A binder for this OmpW family protein has to hold on to a broad stretch of β-strands with few chemical landmarks. Aliphatic and aromatic side chains cover much of the site, with charged and polar groups scattered among them. Such a surface offers plenty to bury, but one greasy patch resembles the next, so the problem is to make a single arrangement fit better than the alternatives.

Target sequence: MRKPNTCRLAATLAGALLAAGVHAEPLGLDVSVGLVGVLPDIKSPVVGADANDRYVPIVNFTYYLSDHFALNTAAGITRHEFDNAGGKLGKASMAPFHLMAQYHFMPKANFRPYVGVGIHHTIFFNQEGPAFDLLKDFPSDTGAVLQAGFSYSVSKEYFVNVDVKKFYLETDVAFKGAPKLETIELNPLLVGIAFGKQF

The starting binder has three helices joined by loops: QDDDDDDDDAEVLRRLFEAFLRLFESDDPDSLRAFLDFLEDFAEEYGGDGFSFNFSFPRLFFDLFLAEREARERER

Structure prediction before any mutation:
């Protein structure tokens, strides 16, 4: 039923990218901590749902395969309040796991812009509220992510990172024991700023 | 009242940044692994209700970085 090889597919793709970069110079690892604005762009014609913007902590990890190519992932949890014309529907948390392949245009400069593409797997949890208590758990979703950003060195080891990511993310809404009512598109824009260390 | 989530986010950021700053004290492999171990425990604590954050990619990145660094130290 569920795609049984999602983790294996991701590992296979990461392995292939690493093999492609095996000839590169020894690589760095960036770790950064900061805040990300999670700005939903919801389409929900049946329920009419909308959600607030949130600004939450995030940890970022970037492993450079070569001067120009990197893999990037992040860890974070966000919790949004949903409403419609009738009032509050509830709250739900989500964890948007994702893996990005990045291209860095000027990797040896102090200003290091990049673009990225990737895949997310987002889970929903801790849903609660006046309408949400009547619903099935929101199913997880896998989709595409687009990214653009830059790092700016403030010292030999320290940097500030700013990025934007667009997630193509949706989930299903259904009452317990009933068929699906609609698929809600969330499609959040993630805008982040972080302080980090190059290893 | 119902805004405990905002207070939790600020505490999360504080604890994350405190753990992150410990990485500035040392570059050894134990410090990087300790940071990742902290993140795994913290995510489980913060998520509650049996939530488990998947850190497979960050852990892979750390392992690859450490392996590359060891190889450089032996060769070039």
């Amino acid at each position: 039923m569920r795609k049984p090889n999602t983790c294996r597919l991701a590992a296979t793709l990461a392995g292939a990218l690493l093999a492609a970069g095996v000839h590169a110079e020894p690589l760095g690892l960036d770790v950064s901590v900061g805040l990300v604005g999670v700005l939903p762009d919801i389409k929900s014609p049946v329920v009419g749902a909308d959600a607030n913007d949130r600004y939450v902590p995030i940890v970022n990890f970037t492993y450079y395969l070569s001067d120009h190519f990197a893999l990037n992932t992040a860890a974070g949890i966000t919790r949004h309040e949903f409403d419609n014309a009738g009032g509050k529907l509830g709250k739900a948390s989500m964890a948007p796991f994702h893996l990005m392949a990045q291209y860095h245009f000027m990797p040896k400069a102090n200003f290091r812009p990049y673009v990225g593409v990737g895949i997310h797997h987002t889970i929903f949890f801790n849903q609660e509220g006046p309408a949400f208590d009547l619903l099935k758990d929101f199913p997880s979703d896998t989709g595409a992510v687009l990214q653009a950003g830059f790092s700016y060195s403030v010292s030999k080891e320290y940097f500030v990172n700013v990025d934007v990511k667009k997630f193509y993310l949706e989930t299903d809404v259904a009452f317990k024991g009933a068929p699906k009512l609609e698929t809600i598109e969330l499609n959040p824009l993630l805008v982040g700023i972080a302080f980090g260390k190059q290893f | 009242q119902d805004d405990d989530d905002d207070d939790d986010d600020a505490e999360v950021l504080r604890r994350l940044f405190e753990a992150f700053l410990r990485l500035f004290e040392s570059d050894d492999p134990d410090s990087l692994r300790a940071f990742l171990d902290f993140l795994e425990d913290f995510a489980e604590e913060y998520g509650g209700d049996g939530f488990s954050f998947n850190f497979s990619f960050p852990r892979l990145f750390f392992d690859l970085f450490l392996a590359e660094r060891e190889a450089r130290e032996r060769e070039r």

All structures and binding effects described here come from calculation rather than experiment. Mutations always refer to the binder, and each candidate is made from the running best and compared with it.

## Candidate 1: F20Y+L64F

Binder F20, in helix 1, lies against target V31, S32, V33, F195 and G196, while L64 in helix 3 touches target L18 and Y63. Predicted binding is greatly reduced. No reliable bound arrangement emerges, so there are no new contacts to inspect. Burying a tyrosine hydroxyl or crowding in a larger ring could each be responsible.

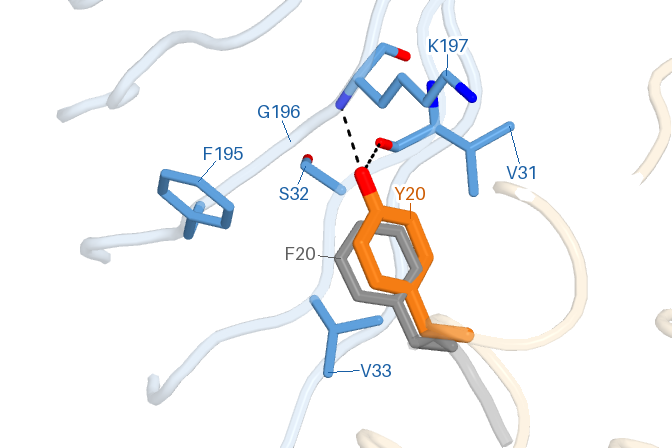
F20Y beside target V31, V33 and F195, with the old side chain gray, the new one orange and target residues blue, as in all close-ups. These views use one predicted model apiece and draw its polar contacts as dashes; the text goes by what most predictions agree on, which may be fewer bonds.

## Candidate 2: G47A

G47, in helix 2, makes a backbone hydrogen bond to target N126. The mutation is predicted to improve binding and becomes part of the running best. Alanine keeps that bond and adds contact with target F125. Its methyl probably helps both by covering nonpolar surface and by steadying the helix. Elsewhere, binder D27 trades its salt bridge to target K197 for contact with F199 and moves away from the like-charged E157.

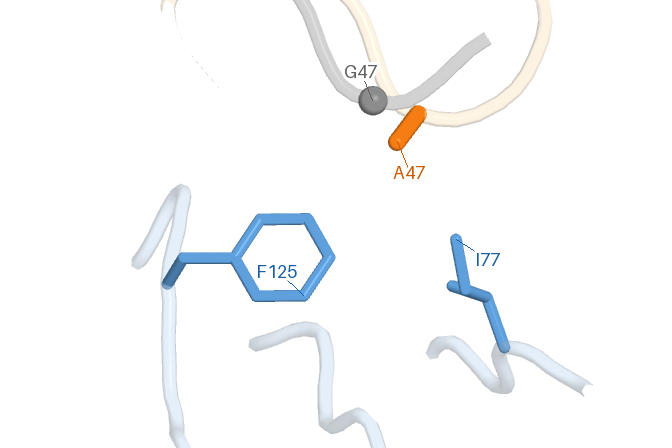
G47A with target I77 and F125.

## Candidate 3: F62W

F62, in helix 3, rests on target L29, V31 and F61. The calculation strongly disfavors tryptophan here, and it cannot place the binder with confidence. Both side chains are aromatic, so the likely difficulty is that the larger indole does not fit a space suited to phenylalanine.

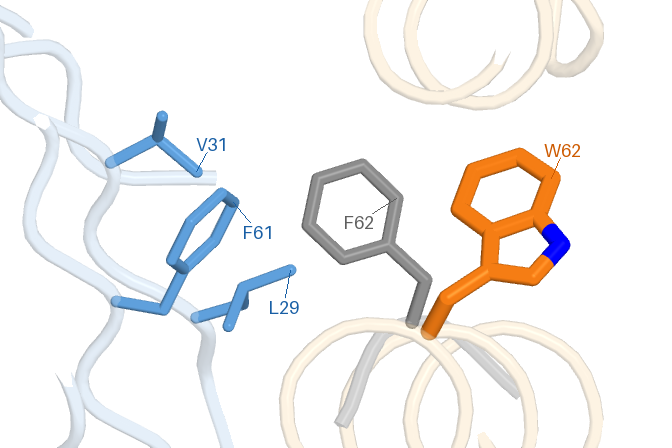
F62W with target L29, V31 and F61.

## Candidate 4: L16Q

L16, in helix 1, contacts target V59. With glutamine, predicted binding is sharply reduced. The new side chain only grazes target V33, P57, I58 and V59. An amide in these nonpolar surroundings probably gives up water without finding hydrogen-bond partners to compensate.

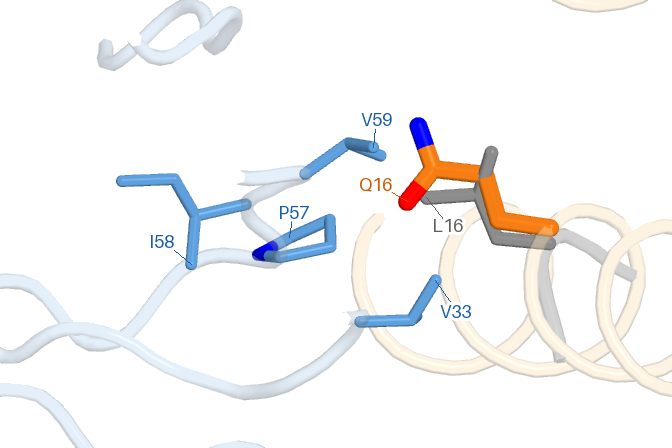
L16Q with target V33, P57, I58 and V59.

## Candidate 5: L36V+F51Y

L36 in helix 2 touches target F61, and loop residue F51 lies across target I77, A95 and F125. The pair is predicted to impair binding severely. V36 hardly reaches target F61, and Y51 leaves its patch, just brushing target I123. A shorter side chain and an added hydroxyl could each loosen nonpolar packing, but their effects cannot be separated.

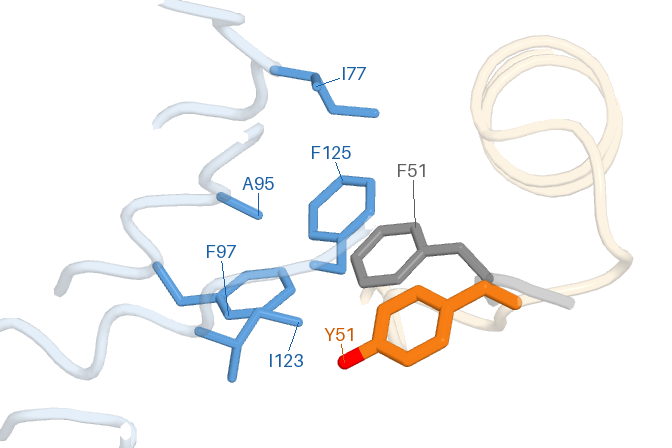
F51Y with target I77, A95, F97, I123 and F125.

## Candidate 6: D9E+E68R

D9, in helix 1, forms a salt bridge with target R54 and touches P57. E68, in helix 3, contacts target L27. Predicted binding is improved, and both mutations are carried forward. E9 keeps its predecessor's contacts and also reaches target V56. R68 lies against target Y63 and hydrogen-bonds to it and to the backbone of Y64. Both longer side chains combine a nonpolar stem with a charged tip, which plausibly suits the rim of a greasy site, though either could supply the gain.

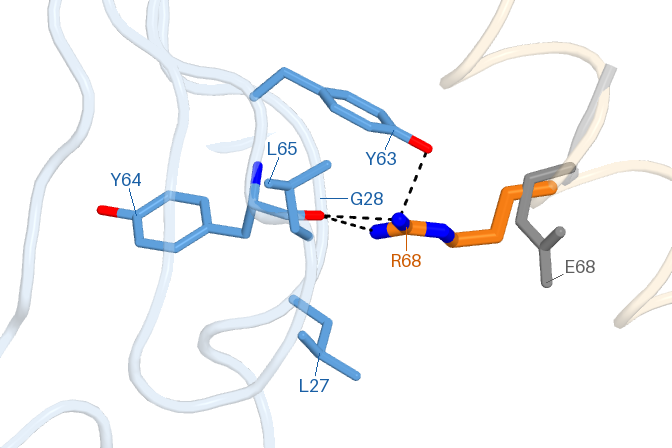
E68R with target L27, Y63, Y64 and L65.

## Candidate 7: F17E+F61L

F17 in helix 1 covers target V33 and F195. Binder F61, in helix 3, spans target F61, T62, Y63, L71, N72, T73 and L99. This combination is heavily disfavored by the calculation. E17 makes no lasting contact, and L61 loses target T62 and L99. A charge facing nonpolar surface and a smaller side chain at a central position are both plausible costs.

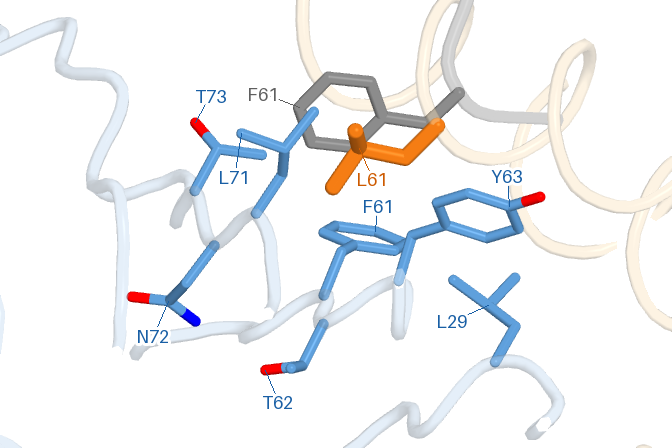
Binder F61L with target F61, T62, Y63, L71, N72 and T73.

## Candidate 8: D27E+A43T

Loop residue D27 touches target F199, while A43 in helix 2 just skims target I77. Predicted binding is reduced. E27 and T43 make essentially the same contacts as before, which leaves the decline unexplained. One possibility is that β-branched threonine sits less comfortably in the helix than alanine.

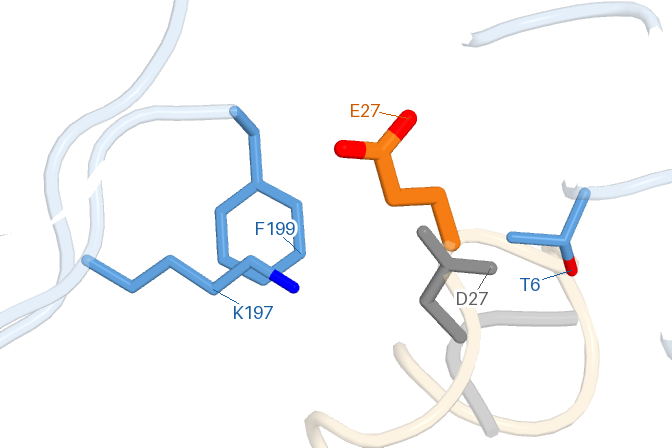
D27E with target T6, K197 and F199.

## Candidate 9: F17W+F53P

F17 again starts against target V33 and F195, and loop residue F53 touches target I77 and A95. The calculation favors this candidate, which becomes the running best. W17 keeps the same partners with a broader ring. P53 has no persistent target contact, but neighboring binder F51 gains one with target I77. Tryptophan may bury more surface, or proline may hold the loop in a useful shape; neither is tested alone.

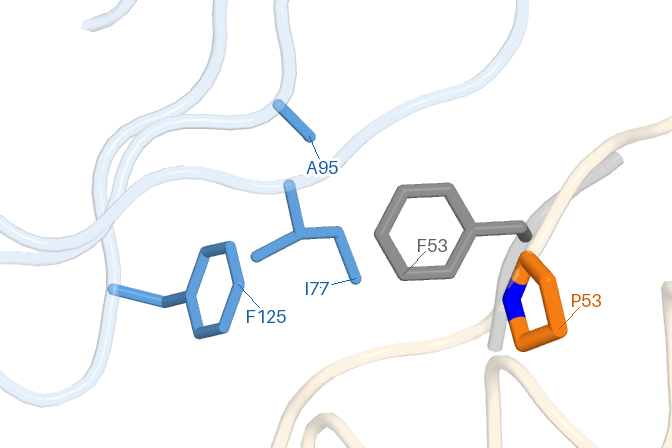
F53P with target I77, A95 and F125.

## Candidate 10: L13T+L32V

L13 in helix 1 sits against target L35 and P57, and L32 in helix 2 against target F199. Together the mutations are predicted to impair binding. T13 retains only a glancing touch, and binder E9 and V12 also lose target P57. V32 still meets target F199. Both replacements are shorter and β-branched, so poorer packing or less stable helices could be responsible.

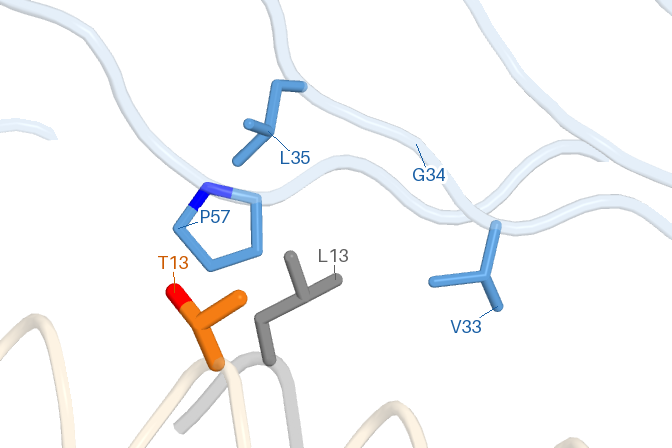
L13T with target V33, G34, L35 and P57.

## Candidate 11: N54S+E70R

Loop residue N54 contacts target F97, whereas E70 in helix 3 has no regular partner on the target. Predicted binding is much reduced. S54 still touches target F97 and R70 remains unengaged, so the local contacts do not account for the loss. Altered loop shape or charge balance within the binder might contribute.

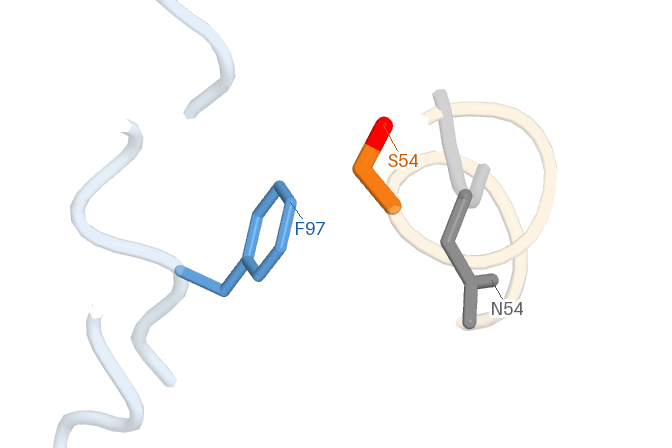
N54S with target F97.

## Candidate 12: L32V

Here L32, which touches target F199, is changed alone. Valine is disfavored by the calculation. It keeps that contact, but binder D27 loses target F199 and binder F62 loses target L29, despite new contacts from helix 1. The shorter side chain seems to rearrange this corner of the interface. Candidate 10 may therefore owe its decline to L32V, leaving the cost of L13T uncertain.

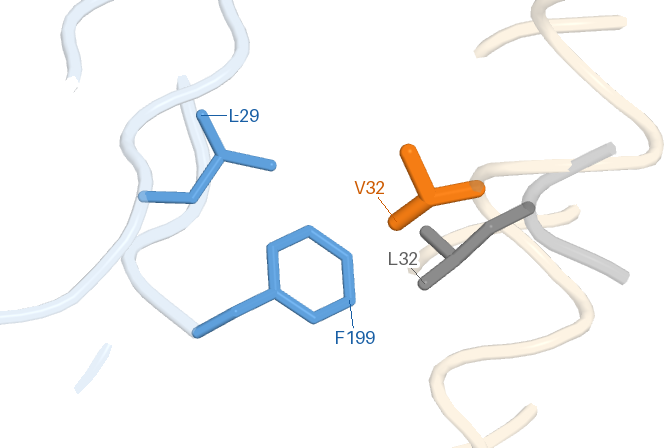
L32V with target L29 and F199.

## Candidate 13: G50E+F57L

Loop residue G50 has no stable target contact, and F57 in helix 3 lies on target T73 and L99. Predicted binding is essentially unchanged, so the running best stays as it is. E50 remains free of the target, while L57 keeps the same partners. Position 57 apparently needs no aromatic ring, at least in this pairing.

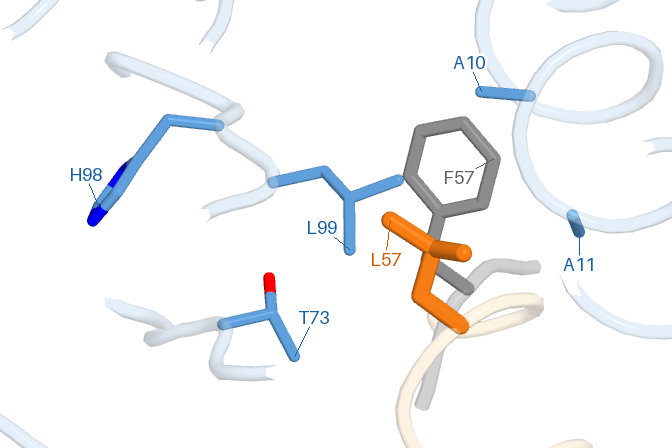
F57L with target T73, H98 and L99.

## Candidate 14: E25A+L32V

Binder E25, in helix 1, makes no consistent contact with the target, and L32 touches target F199. The calculation disfavors the pair by a wide margin. A25 is still out of contact and V32 still meets target F199, but binder L23 loses its backbone hydrogen bond to target K197. The drop exceeds that of L32V alone, suggesting that E25 matters indirectly, perhaps by helping to position the end of its helix.

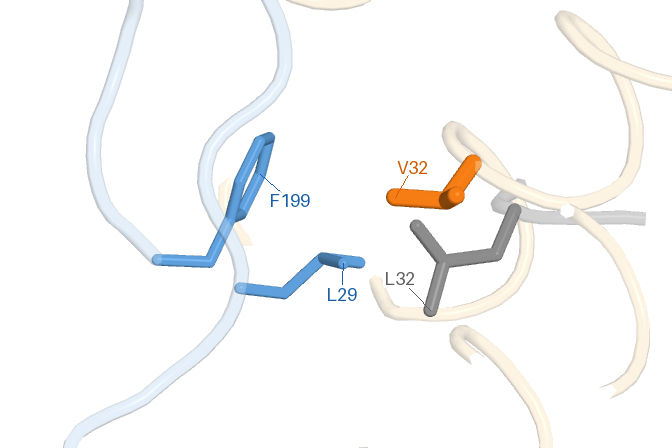
L32V with target L29 and F199.

## Candidate 15: F61R+F62Y

Binder F61 occupies the broad patch around target Y63, L71 and T73, while F62 contacts target L29, V31 and F61. These mutations are predicted to impair binding greatly. No trustworthy complex is obtained. Burying a charge and a hydroxyl in largely nonpolar surroundings is probably costly, although the share of each is unknown.

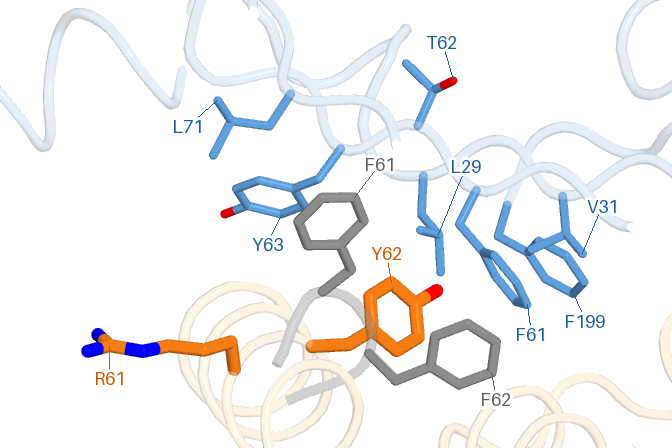
F61R+F62Y laid onto the earlier design's pose, with target L29, V31, F61, T62, Y63, L71 and F199.

## The resulting design

The overall best is candidate 9, which carries D9E+F17W+G47A+F53P+E68R. Its predicted binding is greatly improved over the start, and its interface is modelled with confidence.

Final sequence: QDDDDDDDEAEVLRRLWEAFLRLFESDDPDSLRAFLDFLEDFAEEYAGDGFSPNFSFPRLFFDLFLARREARERER

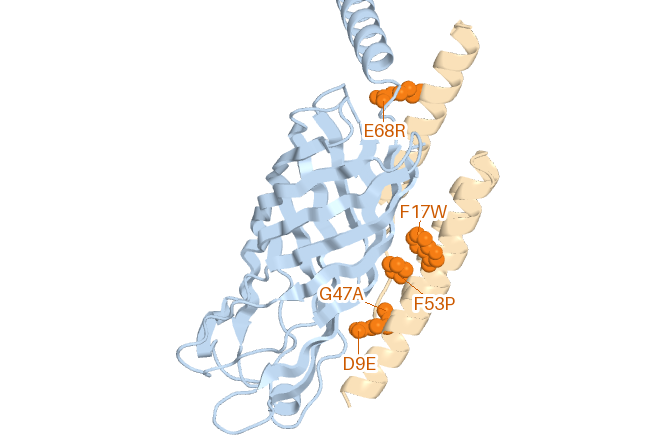
The whole final complex, with the target pale blue, the binder pale orange and side chains that differ from the start as orange spheres.

The predictions favor a close-fitting nonpolar face. On helix 1, binder L13, L16, W17, F20 and F24 cover the strands around target V33, P57, V59 and F195. On helix 3, binder F61 and F62 cover the region around target V31, F61 and Y63, and no candidate replacing either phenylalanine is favored. Binder F51 holds the patch at target I77 and F125, supported by alanine at 47. Leucine is preferred to valine at 32, while 57 appears to accept leucine or phenylalanine.

At the rim, the favored design uses long charged side chains with specific partners: binder E9 for target R54, and binder R68 for target Y63 and the Y64 backbone. These arrived together, as did W17 and P53, so their individual value is uncertain.

The calculations argue against glutamine at 16 and tryptophan at 62. More tentatively, because the evidence comes from paired mutations, they discourage hydroxyls or charges on the buried phenylalanine positions and shortening the other interface leucines. Even residues with no direct contact, such as binder E25, deserve care.